Client: The target is a DUF86 domain-containing protein, and the site is a mostly helical surface with adjoining loops. The binder is an antibody Fv.

Target: MPRDARAYLADAIEACDAIVAAVEELDFQTYQGTRLVRSSVEREFILIGEALLVLSRVSEDIFASITQSRRIVDFRNQLTHQYPTVDDAIVWAIIEHDVPVLRTLTAP

Starting design: VH: EVQLVQSGAEVKKPGSSVKVSCKASGYTFTSSSIHWVRQAPGQGLEWIGYIIPDPGFTKYAQKFQGRVTLTSDKSTSTAYMELSSLRSEDTAVYYCARTPRGKNYLDVWGQGTTVTVSS VL: DIQMTQSPSSLSASVGDRVTITCRASEHIGRALSWYQQKPGKVPKLLIYNANKLAEGVPSRFSGSGSGTDFTLTISSLQPEDVATYYCQHLTTLSLTFGQGTRLEIK

Folding the sequences together gives this model.
Amino acid sequence: MPRDARAYLADAIEACDAIVAAVEELDFQTYQGTRLVRSSVEREFILIGEALLVLSRVSEDIFASITQSRRIVDFRNQLTHQYPTVDDAIVWAIIEHDVPVLRTLTAP
Amino acid sequence: EVQLVQSGAEVKKPGSSVKVSCKASGYTFTSSSIHWVRQAPGQGLEWIGYIIPDPGFTKYAQKFQGRVTLTSDKSTSTAYMELSSLRSEDTAVYYCARTPRGKNYLDVWGQGTTVTVSS
Amino acid sequence: DIQMTQSPSSLSASVGDRVTITCRASEHIGRALSWYQQKPGKVPKLLIYNANKLAEGVPSRFSGSGSGTDFTLTISSLQPEDVATYYCQHLTTLSLTFGQGTRLEIK
């Protein structure tokens, strides 16, 4: 794996860790009711999407091989262009099922 | 002790519906997703869909889209799977299983519910 | 959807043998792969998660390895009670996928 690709994957992992920390001990109702937490999580997803987008320019083969990479980039575009129409339930499902996968992409 | 306890066996006619329950205990029901998986006689495991009880978010396997409905009742800690327009090939053992929050695996499985579809 | 392809579909081995079963994902999934054991007449049971982590109560003769697209489940010394079908699994927000299963029997 090229050195630049590893750096962008590491950036994505760091953002995933921040999301996990931000929602730790929260249920969905508290998440939905806490604007500061939602904003922080949404910003971290934008950073993940940006890291994957840059990765696609450095190595299209690595980007294309990563599960859900295009879906995560599309989600980042939604967060940046369609605010405030963000569906919190979809964000929560991504936290529940996609973030755990993304956290394993660059682990030792 | 974390447990998922399912409703009893069902015998159904083609064209009818079945609703299987899955009662959770020993953990905070809203802290996990519930998956439904079936296994026809002599066959492998087949995923049907999942529900995240809070906020009630669902995803279904494409094969079952339009025939399956997953619901839950947070007050009784119970998940439900309803499968409609039953056919003989729907004869299977139906399992519920949970994914703990932040995990990507099924750590606890229900005992299974046998659904037999015959005329 | 991501396809999970197991190999072999079935195998027979003798008690004490080292057994390996492979699972190939159609896309890079990091280490987000789990293995399940289903003994005849029983419900499936988690063996391995995140490619190489042993679930609680699972004997140390079981191990997992791999990352990316290629994964292996190993039984270091086959025991009679290991007769089962083994499944690999991956989960995303969109779907959960099982491999087709590998049936393991004793010669």

Consultant: All structures and binding effects here are computed, and none is measured. Numbering runs sequentially along each chain. I mark antibody residues as heavy-chain or light-chain; the rest are the target's.

Client: What does heavy-chain D54S do? This CDR-H2 aspartate rests on F28, hydrogen-bonds to Q29 and lies near D27.

Consultant: It is expected to enhance affinity and is carried forward. Serine only grazes F28, Q29 and W92, while the heavy-chain G102 backbone gains a hydrogen bond to E96. Relieving repulsion from D27 probably outweighs the lost contacts.

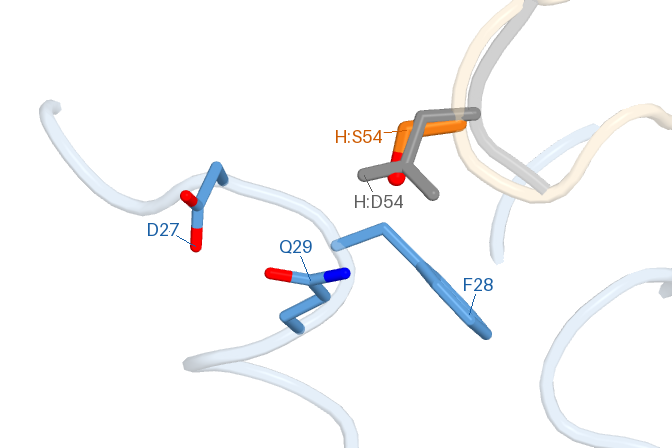
Heavy-chain D54S beside target D27, F28 and Q29, with the old side chain gray, the new one orange and target residues blue. Here and below, any dashes link polar atoms that lie close in one sampled model; the text counts only contacts that most of the models share.

Client: And light-chain A32I, in CDR-L1? The alanine sits against V101, and its backbone hydrogen-bonds to T104.

Consultant: This candidate comes out far behind in the prediction. The model cannot place it reliably, so its contacts are unknown. There may be too little room for a branched side chain.

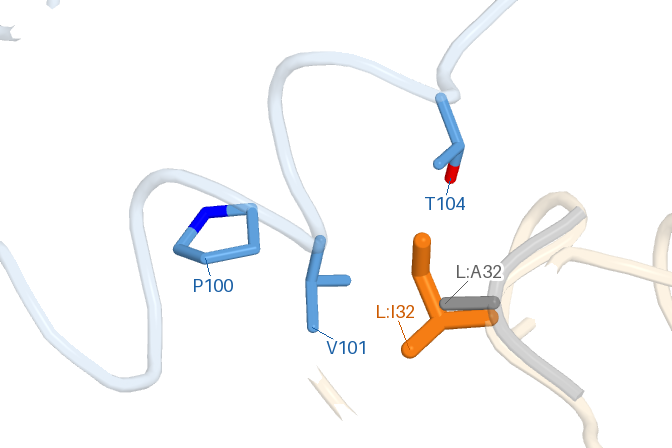
Light-chain A32I, laid onto the earlier design's pose, near target P100, V101 and T104.

Client: Heavy-chain K103 in CDR-H3 brushes E96 and P100. What about K103E?

Consultant: Predicted affinity is about unchanged, so lysine stays. Glutamate skims those residues and H97, and heavy-chain T99 gains contact with H97. Position 103 seems too peripheral for its charge to matter much.

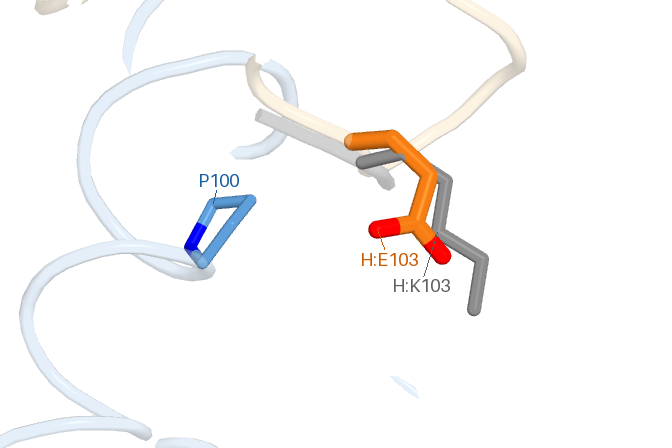
Heavy-chain K103E near target P100.

Client: How does light-chain I29R fare? That CDR-L1 isoleucine leans on T67.

Consultant: By the model, it is less likely to bind than the best design so far. Arginine also lies against T67, so the contacts do not explain the decline.

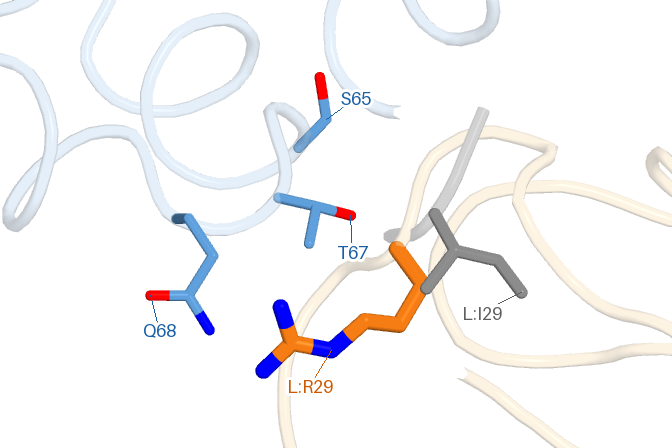
Light-chain I29R with target S65, T67 and Q68.

Client: What of heavy-chain P55L, where the CDR-H2 proline meets F28 and A89?

Consultant: That mutation is expected to reduce affinity sharply. No dependable binding arrangement emerges. Proline's compact ring may both fit this patch and hold the loop in shape.

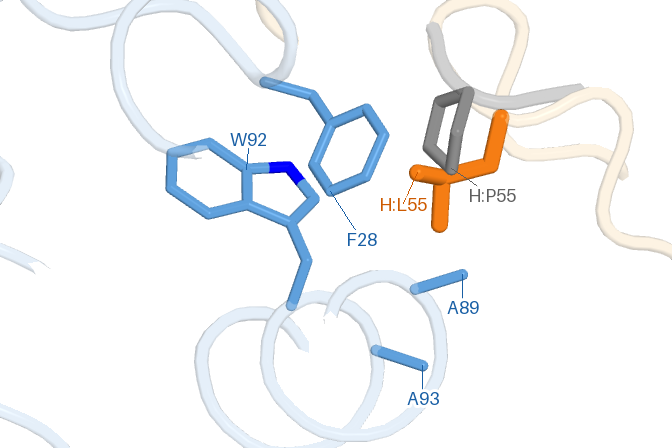
Heavy-chain P55L with target F28, A89, W92 and A93.

Client: Light-chain T93 in CDR-L3 touches A93, hydrogen-bonds to its backbone, and bonds to D98 through both side chain and backbone. What happens with T93Y?

Consultant: It comes out ahead in the prediction and joins heavy-chain D54S in the best design so far. Tyrosine gives up the side-chain hydrogen bonds, keeps the backbone bond to D98, and spreads across R71, I90, A93, I94 and D98. Covering this partly hydrophobic surface with a broad ring probably repays the loss.

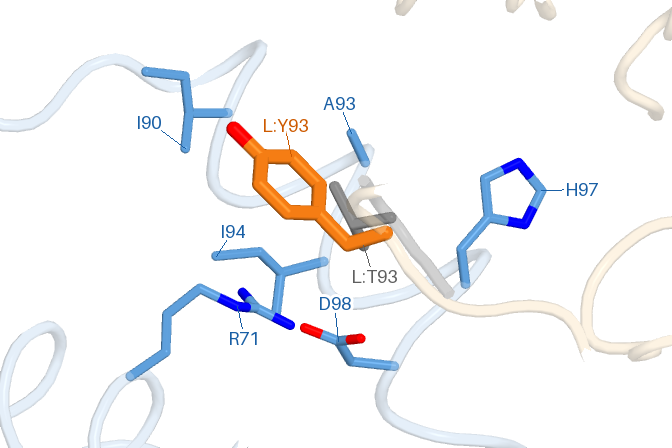
Light-chain T93Y among target R71, I90, A93, I94 and D98.

Client: And light-chain G30L? This CDR-L1 glycine hardly reaches T104 and L105.

Consultant: The model makes this candidate less likely to bind. Leucine contacts I66, V101 and L105, and light-chain N50 meets T104. However, light-chain I29 leaves T67, and light-chain R31 and A32 lose their backbone hydrogen bonds to T104. The added bulk seems to displace the loop.

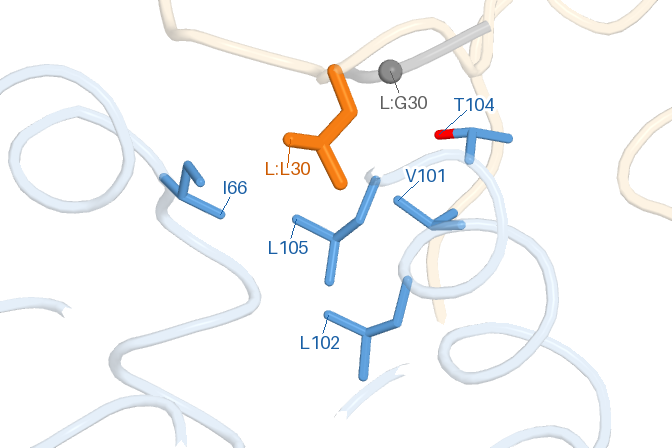
Light-chain G30L near target I66, V101, T104 and L105.

Client: Light-chain L91 in CDR-L3 now only brushes H97 and V101. What does L91T do?

Consultant: It falls far behind in the prediction, with no trustworthy placement on the target. Since leucine makes so little direct contact, its role may be to support the surrounding loops.

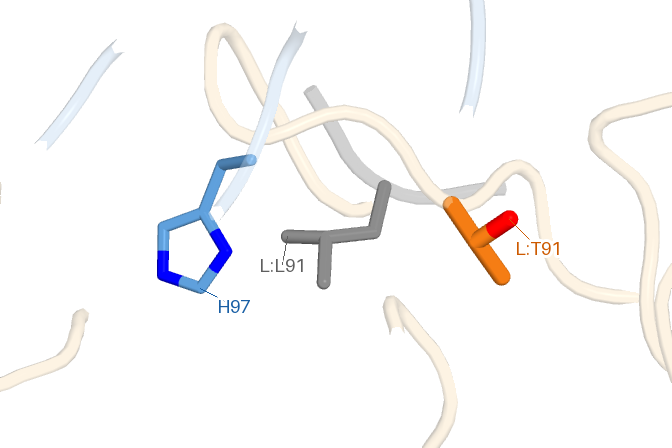
Light-chain L91T, laid onto the earlier design's pose, beside target H97.

Client: What about light-chain L91I, replacing that same leucine?

Consultant: It too is expected to reduce affinity greatly. Isoleucine does rest against H97, so the contacts offer no explanation. Both replacements branch close to the backbone, which suggests that leucine's shape matters beyond its hydrophobicity.

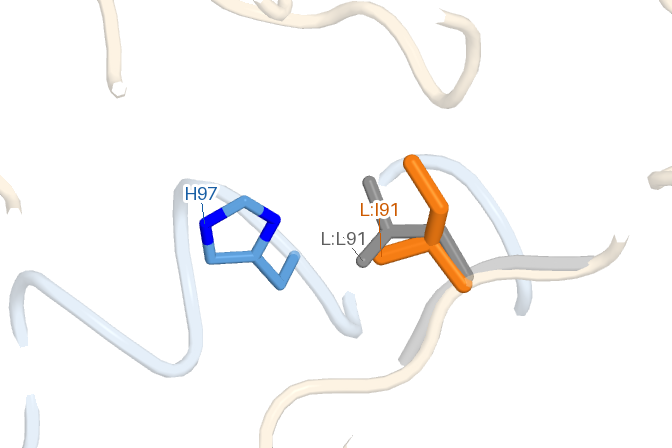
Light-chain L91I beside target H97.

Client: And light-chain N50R, in CDR-L2, where asparagine just grazes T104?

Consultant: Binding becomes much less likely, by the model. Arginine also only grazes T104, while a hydrogen bond from heavy-chain S33 to H97 disappears. The long, charged side chain may disturb the fit indirectly.

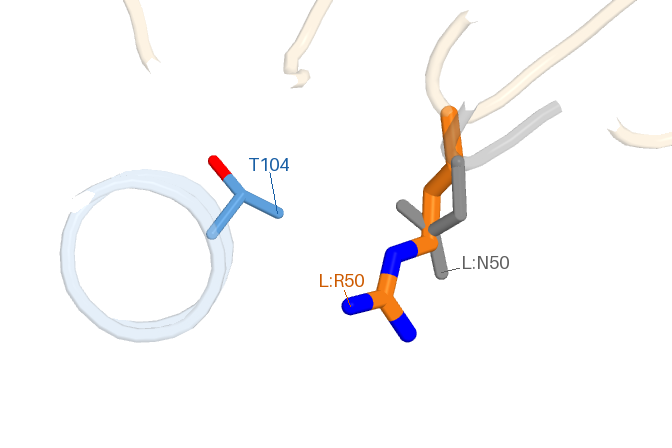
Light-chain N50R near target T104.

Client: Heavy-chain G102 in CDR-H3 hydrogen-bonds to E96 through its backbone. How does G102L compare?

Consultant: It is expected to enhance affinity and becomes part of the best design so far. Leucine keeps that bond and settles against V23, E24, I95 and E96. It probably fills vacant space, burying nonpolar surface without pulling the backbone away.

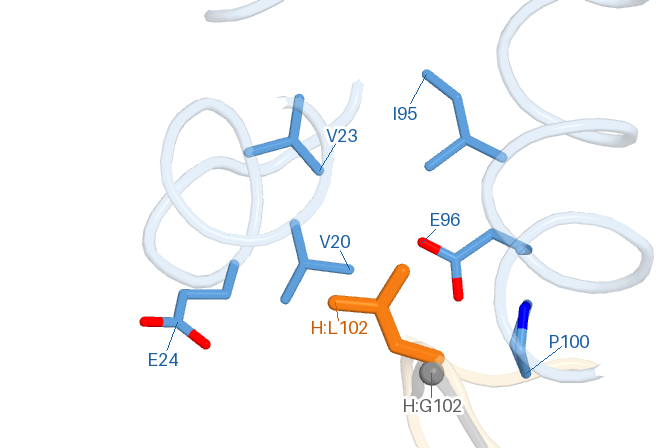
Heavy-chain G102L among target V23, E24, I95 and E96.

Client: What about light-chain H90S? The CDR-L3 histidine lies against V101.

Consultant: This candidate comes out behind in the prediction. Serine makes no lasting target contact. Light-chain Y93 trades A93 and I94 for Q68, light-chain L94 picks up A93, and heavy-chain F57 loses A89. Histidine's bulk may therefore keep the loop positioned.

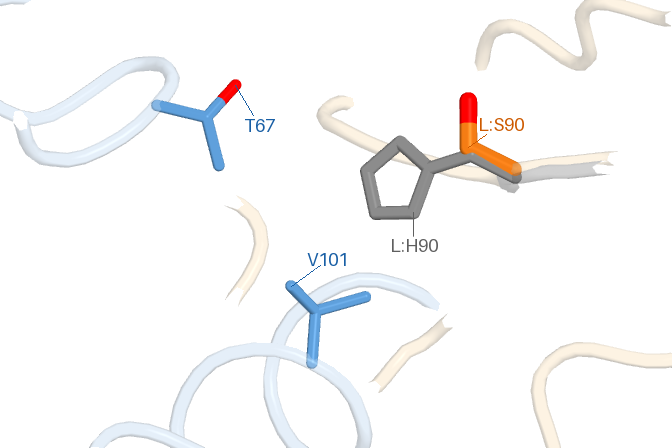
Light-chain H90S with target T67 and V101.

Client: Heavy-chain N104 in CDR-H3 has only a glancing contact with P100. What does N104W do?

Consultant: It is expected to reduce affinity by a wide margin. Tryptophan covers P100, V101 and T104, and heavy-chain L102 reaches P100. But that leucine loses V23, heavy-chain T99 loses H97, and light-chain A32 loses its backbone bond to T104. The large ring likely wedges its neighbors away from the target.

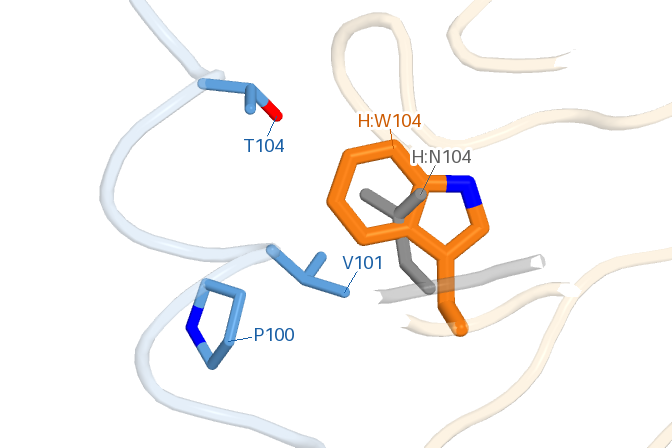
Heavy-chain N104W with target P100, V101 and T104.

Client: And heavy-chain F57Y? This CDR-H2 phenylalanine covers A89, I90 and A93.

Consultant: The prediction puts it about level, so phenylalanine remains. Tyrosine covers the same residues, suggesting that the ring does the work and the hydroxyl adds little.

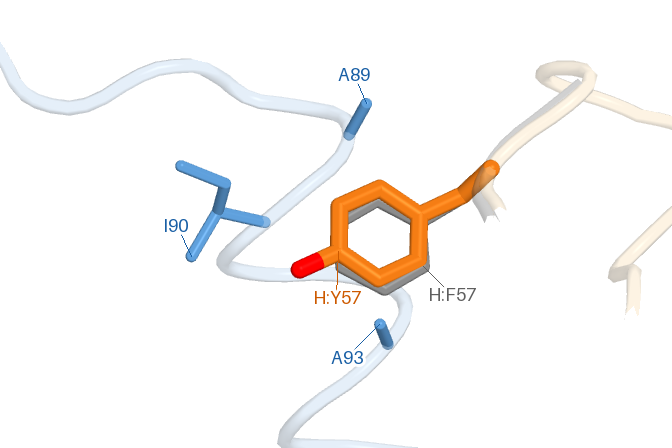
Heavy-chain F57Y beside target A89, I90 and A93.

Client: How about heavy-chain Y50H, where the CDR-H2 tyrosine presses on H97?

Consultant: It is less likely to bind, by the model. Histidine scarcely reaches H97. Light-chain Y93 gains contact there, but light-chain L91 loses it, heavy-chain F57 loses A89, and heavy-chain L102 loses V23. The larger ring probably helps seat both chains.

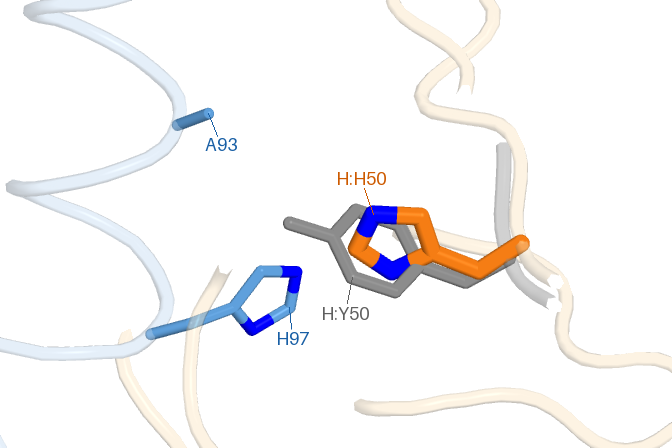
Heavy-chain Y50H near target A93 and H97.

Client: Which design is best overall?

Consultant: The one combining heavy-chain D54S, light-chain T93Y and heavy-chain G102L. It comes out far ahead of the start in the prediction, with a confidently modelled interface.

Final design: VH: EVQLVQSGAEVKKPGSSVKVSCKASGYTFTSSSIHWVRQAPGQGLEWIGYIIPSPGFTKYAQKFQGRVTLTSDKSTSTAYMELSSLRSEDTAVYYCARTPRLKNYLDVWGQGTTVTVSS VL: DIQMTQSPSSLSASVGDRVTITCRASEHIGRALSWYQQKPGKVPKLLIYNANKLAEGVPSRFSGSGSGTDFTLTISSLQPEDVATYYCQHLTYLSLTFGQGTRLEIK

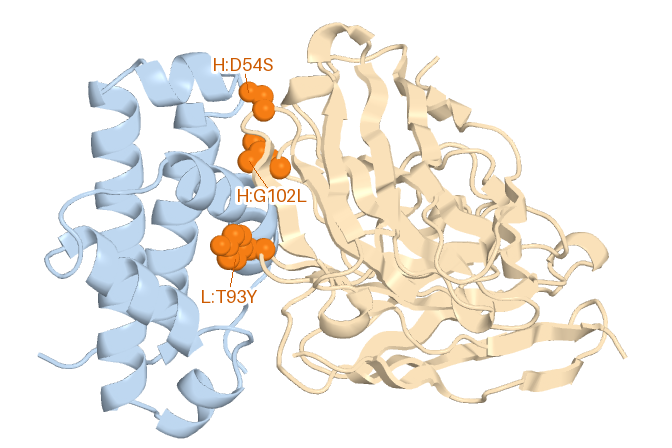
The final complex, with the target pale blue, the binder pale orange and side chains that differ from the start as orange spheres.

Client: So what does this target want from a binder?

Consultant: The predictions favor nonpolar and aromatic cover along the helical stretch from A89 to V101. That means proline at heavy-chain 55, phenylalanine or tyrosine at heavy-chain 57, tyrosine at heavy-chain 50 and light-chain 93, and leucine at heavy-chain 102. Near D27, they prefer a small neutral residue to an acid at heavy-chain 54.

Polar contacts frame that cover. Heavy-chain R101 forms a salt bridge with E96, and the light-chain H28 backbone bonds to S65 and T67, though neither position is varied here. The CDR-L1 backbone also holds T104.

The predictions favor keeping light-chain G30 and A32 small and retaining light-chain I29, H90 and L91. They argue against arginine at light-chain 50 and tryptophan at heavy-chain 104. Added bulk appears to pay where it preserves the existing backbone hydrogen bonds and the packing around them.